The target is the type II toxin-antitoxin system HicB family antitoxin.

Target sequence: MKTLKIIVEKHPDGYVAYPLGLKGVVVAEGETYEEALAEVKSAIRFHIETFGNDAFENDDIMETFVAEVAV

Starting minibinder sequence: SKEERDLFIELAGLLDKFVKNLKNGASYKELQAIFDRIKEVASKMGDDELAKTGVAIVANAMKTGDAEQVAEDIQAL

Computed backbone of the complex, before any changes:
């Protein structure tokens, strides 16, 4: 079983969710955090079924952090 | 906008669907139906570069039938 990190964004009109670590584009939305997460999980499964093991980015990322910087 | 985001999400799913069906040996008629939907969604996206690129990739795949090439192209999108 593989786990993936998911980013969930809250927007004025709903929630958008997308994984890290997959090639290509996988994204979903929902009216709630939980709905968006469920929808992206379904989209991820379809994406992995479509592309097989080649769906995963080949990298050595150990951890992911979200930080802020002024630009 | 929400409309633009909804179209993008739908297009992403349709591209995956096309690849899956081509790999699984779907008939030309079945692939054409998916491609027609892709073109319809892309037409609502205006000059979006990702949409234009996605349509071009699928159009080429309809001519070649090369499932590995279309998978590589879609994953690079």
């Amino acid at each position: 079983m593989k786990t993936l990190k998911i980013i969930v964004e809250k927007h004025p009109d709903g929630y958008v969710a997308y994984p890290l670590g997959l090639k290509g584009v996988v994204v979903a939305e929902g009216e709630t955090y939980e709905e968006a997460l469920a929808e992206v999980k379904s989209a991820i499964r379809f994406h992995i079924e479509t592309f097989g093991n080649d769906a995963f980015e080949n990298d050595d990322i150990m951890e992911t952090f979200v930080a802020e910087v002024a630009v | 906008s929400k409309e633009e985001r909804d179209l993008f999400i739908e297009l992403a799913g349709l591209l995956d669907k096309f690849v899956k069906n081509l790999k699984n040996g779907a008939s030309y008629k079945e692939l054409q139906a998916i491609f027609d939907r892709i073109k319809e969604v892309a037409s609502k996206m205006g000059d979006d570069e990702l949409a234009k690129t996605g349509v071009a990739i699928v159009a080429n795949a309809m001519k070649t039938g090369d499932a590995e090439q279309v998978a590589e192209d879609i994953q690079a999108l």

All the structures and changes in binding described here come from prediction, not from measurement.

## Step 1: Val19 to Asn

Val19, on the binder's first helix, rests against Thr50 and Phe51 in a helix of the target. With Asn in its place, predicted affinity is far lower than for the starting design, which remains the parent, the design each new variant is built on and compared with.

The variant cannot be placed reliably on the target. Asn is close to Val in size but polar, and its amide is probably a poor partner for a phenyl ring.

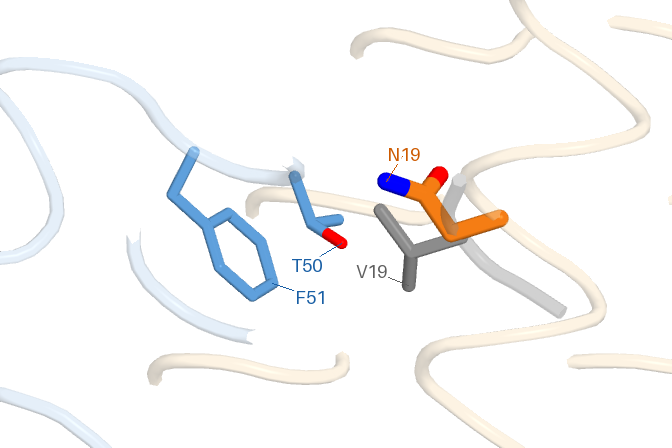
Val19 to Asn beside target Thr50 and Phe51, with the old side chain in gray, the new one in orange and target residues in blue. Throughout, dashed lines are the polar contacts of just the one model drawn; a bond that most other predictions lack is treated as absent in the text.

## Step 2: Ile9 to Glu

Also on the first helix, binder Ile9 lies across target Val27, Ala28 and Glu29, where a loop runs into a strand. Changing it to Glu puts the design far behind in the prediction.

No dependable binding mode emerges. A likely reason is that Glu removes a hydrophobic contact while bringing a negative charge close to that of target Glu29.

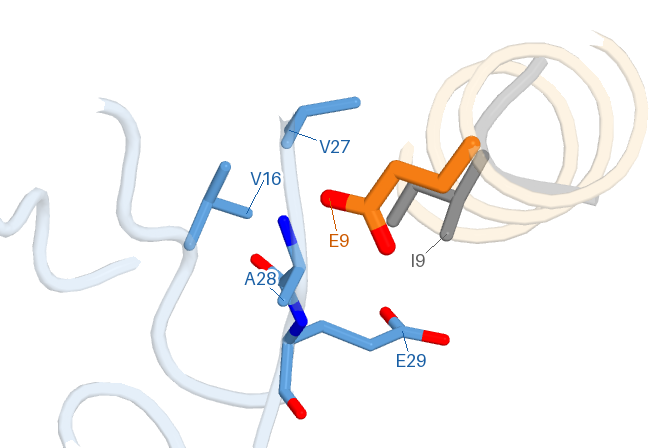
Ile9 to Glu, overlaid on the parent's pose, with target Val16, Val27, Ala28 and Glu29.

## Step 3: Ile9 to Lys

This substitution puts a positive charge where binder Ile9 meets target Val27, Ala28 and Glu29. The Lys variant is far inferior by the score.

Again the complex is too uncertain to read. Lys could in principle pair with target Glu29, but that possibility apparently does not make up for losing a compact nonpolar side chain.

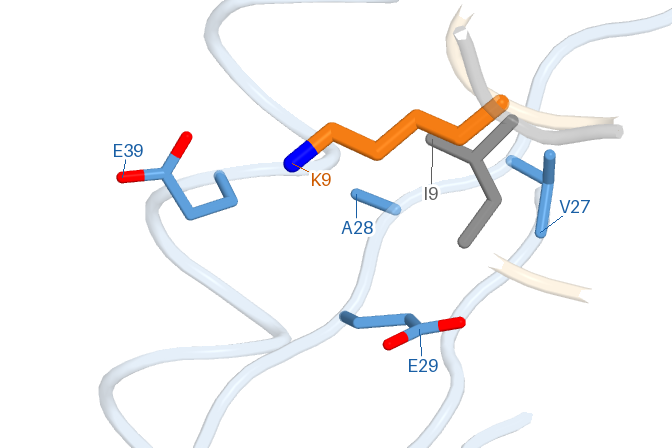
Ile9 to Lys, shown with target Val27, Ala28, Glu29 and Glu39.

## Step 4: Val19 to Ile

Binder Val19, in contact with target Thr50 and Phe51, grows by one carbon to become Ile. It comes out far behind the parent in the prediction.

There is no trustworthy structure to inspect. Since both polar Asn and the larger, hydrophobic Ile fare badly, the position seems to be selective about size as well as polarity.

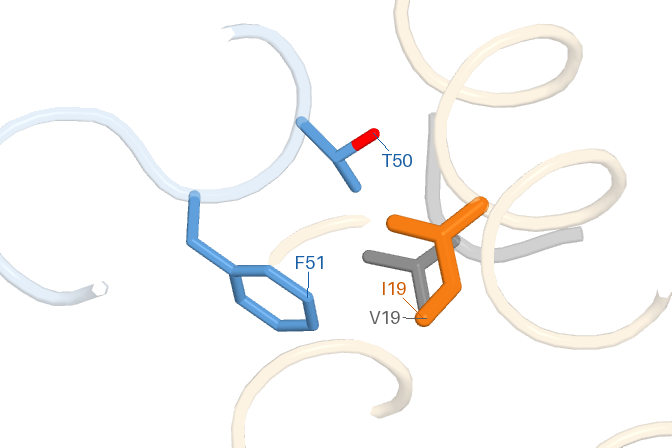
Val19 to Ile next to target Thr50 and Phe51.

## Step 5: Arg5 to Ala

Near the start of the first helix, binder Arg5 forms salt bridges with target Asp13 and Glu29 and leans on target Val16. Trimming it to Ala gives a much lower predicted affinity.

The variant finds no convincing position on the target. A methyl group has neither the reach nor the charge of Arg, so this end of the helix probably loses an anchor.

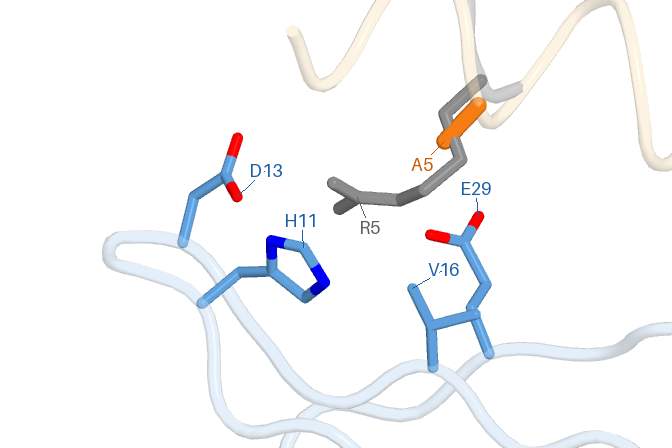
Arg5 to Ala among target His11, Asp13, Val16 and Glu29.

## Step 6: Lys20 to Phe

Binder Lys20, further along the first helix, lies against target Phe46 and Thr50 and makes a salt bridge with target Glu49. With Phe here, the design comes out far ahead in the prediction and becomes the parent.

Phe20 touches the same target residues, without the salt bridge. Its ring likely covers the nonpolar surface around target Phe46 better than a flexible Lys can, and charge pairs on a protein surface are often cheap to give up.

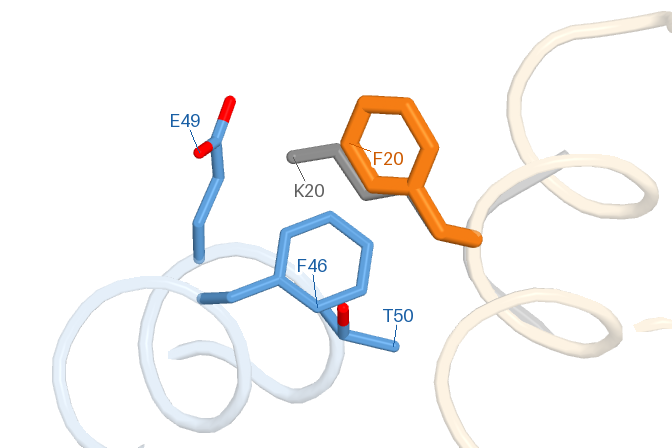
Lys20 to Phe against target Phe46, Glu49 and Thr50.

## Step 7: Ile9 to Phe

In the new parent, an aromatic ring replaces binder Ile9 over target Val27, Ala28 and Glu29. By the score, the result is far inferior.

Phe9 keeps those neighbours and also reaches target Val16. Elsewhere, however, binder Phe8 loses its packing with target Val27, as does binder Asp16 with target His47. The ring may be bulky enough to shift how the whole helix sits.

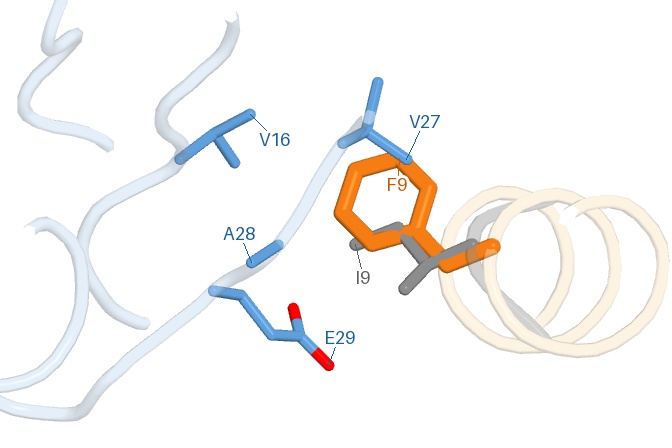
Ile9 to Phe with target Val16, Val27, Ala28 and Glu29.

## Step 8: Arg5 to His

Binder Arg5, which pairs with target Asp13 and Glu29 and touches target Val16, is exchanged for His. Predicted affinity falls far below the parent's.

His5 contacts only target His11, and the salt bridges are gone. Shorter than Arg and mostly uncharged at neutral pH, His seems unable to serve this acidic patch.

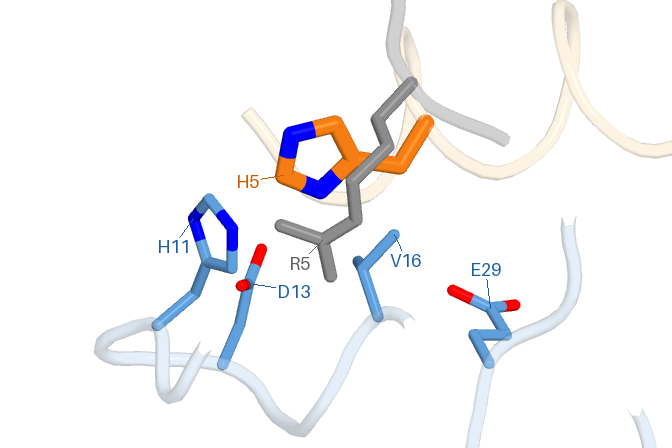
Arg5 to His near target His11, Asp13, Val16 and Glu29.

## Step 9: Asp16 to Glu

Asp16, on the binder's first helix, sits against target Phe46 and His47 and hydrogen bonds to the latter. Lengthening it to Glu leaves the design far behind in the prediction.

Glu16 retains these interactions and adds a contact with target Phe51. But binder Lys2 loses its salt bridge to target Glu29, and binder Ala12 parts from target Val25. Fitting the longer side chain may displace the helix, although the contacts alone do not establish this.

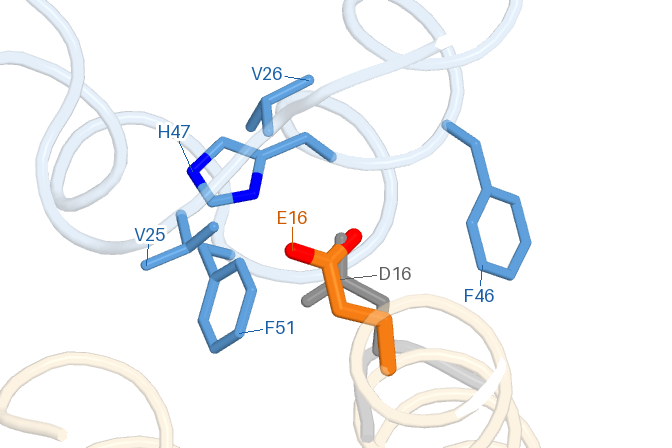
Asp16 to Glu with target Val25, Val26, Phe46, His47 and Phe51.

## Step 10: Ile74 to Leu

On the binder's fourth helix, Ile74 presses against target Phe51. Its isomer Leu proves far inferior by the score.

Leu74 no longer meets target Phe51 and only grazes target Gly24. The two side chains have the same volume but branch at different carbons, so shape is probably what lets Ile meet the ring.

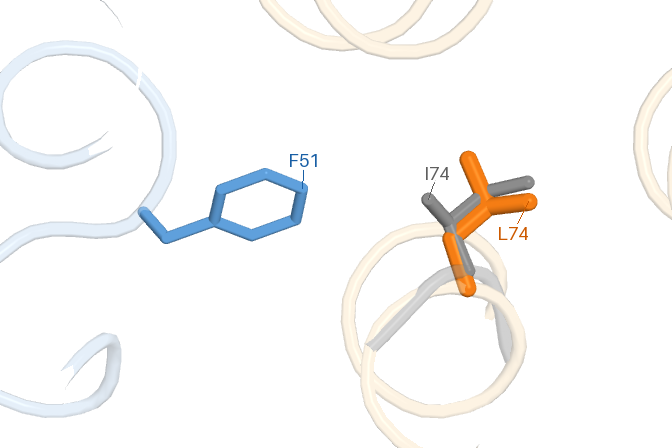
Ile74 to Leu beside target Phe51.

## Step 11: Ala71 to Leu

Binder Ala71, a turn earlier on the fourth helix, also touches target Phe51. When it is enlarged to Leu, predicted affinity is much lower.

Leu71 still contacts the same ring, so the contacts do not explain the drop. One possibility is that there is room here only for a small side chain.

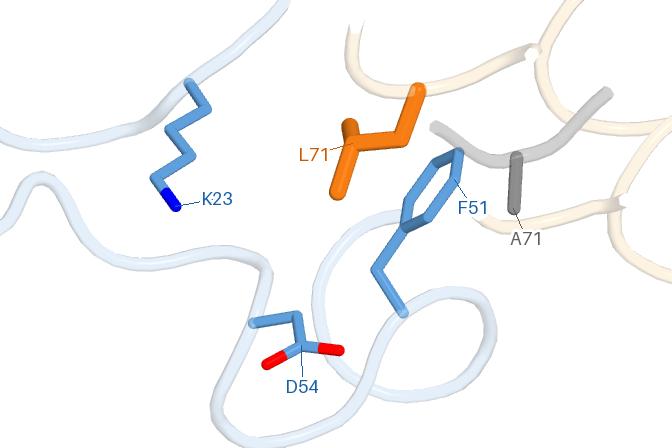
Ala71 to Leu with target Lys23, Phe51 and Asp54.

## Step 12: Ile9 to Arg

Long, positively charged Arg takes the place of binder Ile9 along target Val27, Ala28 and Glu29. In the prediction, this variant ends up far behind the parent.

Arg9 touches target Val27 and Ala28 but loses contact with Glu29, despite their opposite charges. As with Lys, a long charged side chain appears ill suited to this largely nonpolar spot.

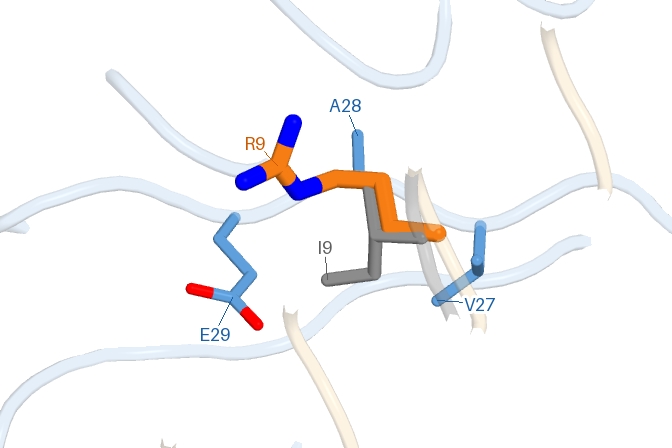
Ile9 to Arg over target Val27, Ala28 and Glu29.

## Step 13: Ile9 to Val

Here binder Ile9, lying on target Val27, Ala28 and Glu29, is shortened by one carbon to Val. Predicted affinity is higher, and Val9 joins Phe20 in the parent.

Val9 keeps the same partners. Binder Arg5 loses its contact with target Val16 and its salt bridge to target Glu29, and binder Ala12 leaves target Val25, so the gain is not obvious from the contacts. A smaller branched, nonpolar side chain may simply seat the helix more comfortably against the strand.

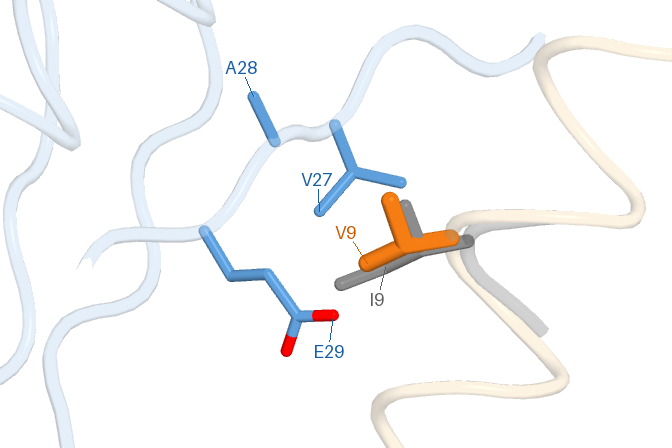
Ile9 to Val over target Val27, Ala28 and Glu29.

## Step 14: Ile74 to Leu, with Val9 present

Binder Ile74, which contacts target Phe51, is again changed to Leu, now in the parent carrying Val9. The variant is inferior by the score.

As before, Leu74 gives up target Phe51 and merely brushes target Gly24. Seeing this in two backgrounds supports the idea that the preference for Ile is a matter of local fit.

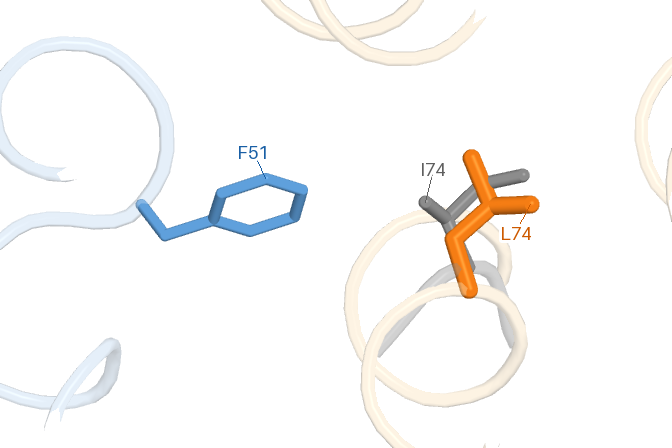
Ile74 to Leu, drawn with target Phe51.

## Step 15: Arg5 to Glu

In the current parent, binder Arg5 rests on target His11 and forms a salt bridge with target Asp13. Reversing its charge with Glu makes predicted affinity far lower.

Glu5 touches target His11 and Val16 and hydrogen bonds to the histidine, while binder Lys2 gains a backbone hydrogen bond to target Asp13. Yet the new carboxylate sits near target Asp13 and Glu29, and trading attraction for repulsion likely outweighs these additions.

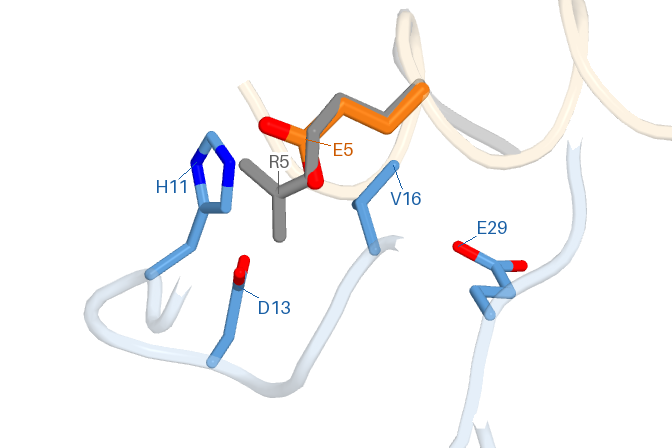
Arg5 to Glu among target His11, Asp13, Val16 and Glu29.

## Step 16: Lys17 to Asn

Lys17, on the binder's first helix, makes only glancing contact with target Phe46. The Asn variant comes out about level in the prediction, and the parent keeps Lys.

Asn17 is just as marginal a neighbour of that ring. The position lies at the rim of the interface, which probably explains why a change in length and charge matters so little.

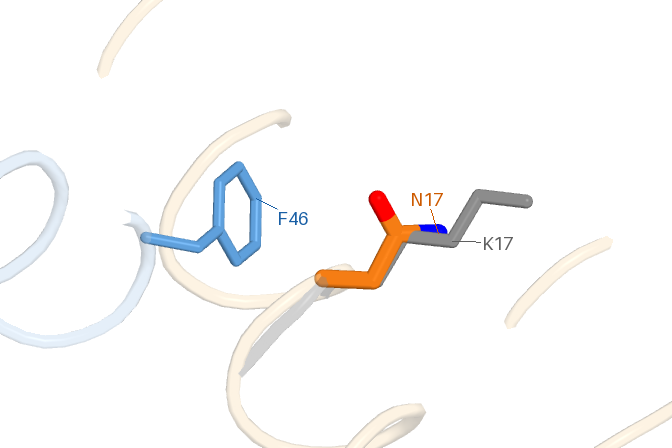
Lys17 to Asn near target Phe46.

## Step 17: Gln75 to Leu

Binder Gln75, on the fourth helix, contacts target Lys23 and Phe51 and hydrogen bonds to the backbone of target Asp54. Its own backbone hydrogen bonds to that of target Gly24. With Leu here, the design is superior by the score and becomes the parent.

Leu75 loses the hydrogen bond to target Asp54 but keeps the backbone link, and it nestles among target Lys23, Phe51, Asp54 and Ala55. Binder Ala12 also regains contact with target Val25. Broader nonpolar packing seems to be worth more here than the lost polar interaction.

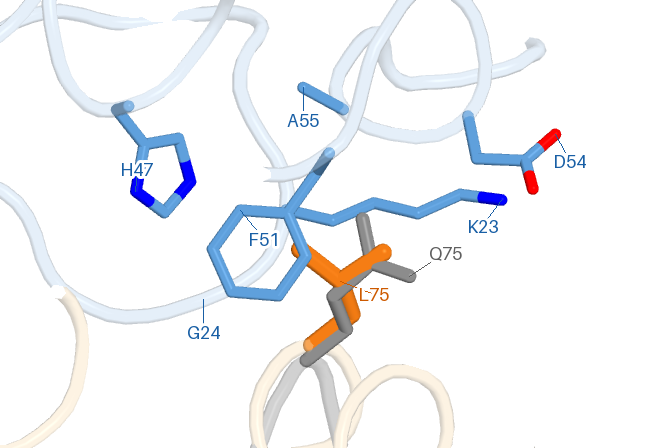
Gln75 to Leu with target Lys23, Gly24, His47, Phe51, Asp54 and Ala55.

## Step 18: Phe20 to Tyr

Binder Phe20, which covers target Phe46, Glu49 and Thr50, gains a hydroxyl group to become Tyr. Predicted affinity is essentially unchanged, so Phe stays.

Tyr20 has the same neighbours and adds a hydrogen bond to target Glu49. The ring probably does most of the work, with the new bond roughly repaying the hydrogen bonds to water that it replaces.

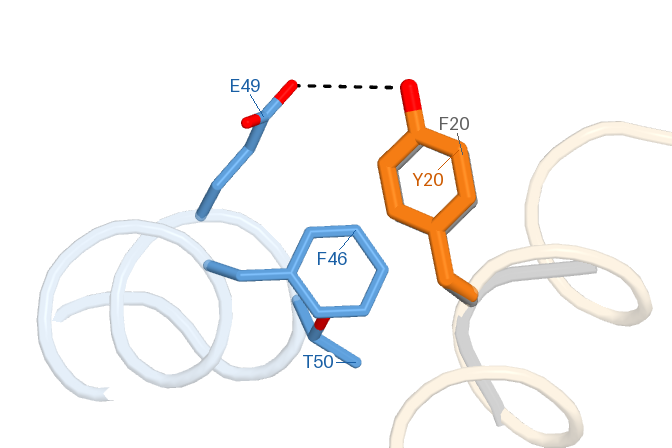
Phe20 to Tyr against target Phe46, Glu49 and Thr50.

## What the predictions favor

The best design of the series carries Lys20 to Phe, Ile9 to Val and Gln75 to Leu, and its predicted affinity is far higher than that of the starting design.

Final sequence: SKEERDLFVELAGLLDKFVFNLKNGASYKELQAIFDRIKEVASKMGDDELAKTGVAIVANAMKTGDAEQVAEDILAL

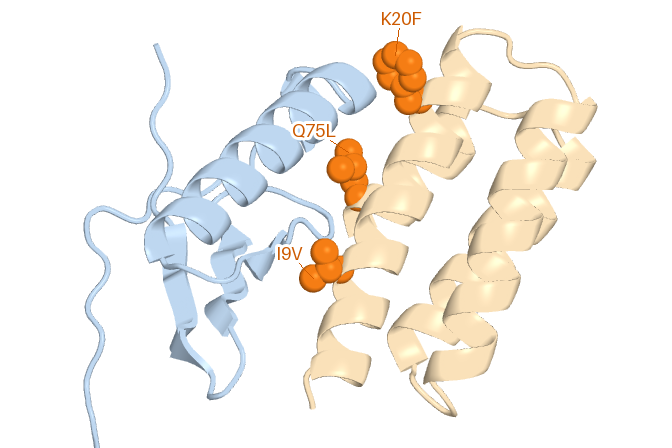
The whole final complex, with the target in pale blue, the binder in pale orange and the side chains that differ from the start as orange spheres.

The predictions favor a binder that fits nonpolar side chains closely around target Phe46, Thr50 and Phe51. On the binder, that means an aromatic ring at position 20, either Phe or Tyr, and Leu at 75, together with Val19, Ala71 and Ile74. Binder Asp16 supplies a hydrogen bond to target His47 and is preferred over the longer Glu, while position 17 at the rim accepts Lys or Asn.

Along the target's loop and strand, binder Phe8 and Ala12 cover target Val25, and binder position 9 does best with a small branched hydrophobe, Val ahead of Ile. Binder position 5 favors Arg, whose length and positive charge suit the acidic patch around target Asp13.

The binder substitutions to avoid, by these predictions, are a charge or a large ring at position 9, a short or acidic residue at 5, and polar Asn at 19. Being hydrophobic is not enough either: Ile at 19 and Leu at 71 or 74 all come out behind, suggesting that target Phe51 needs neighbours matched to it in size and shape.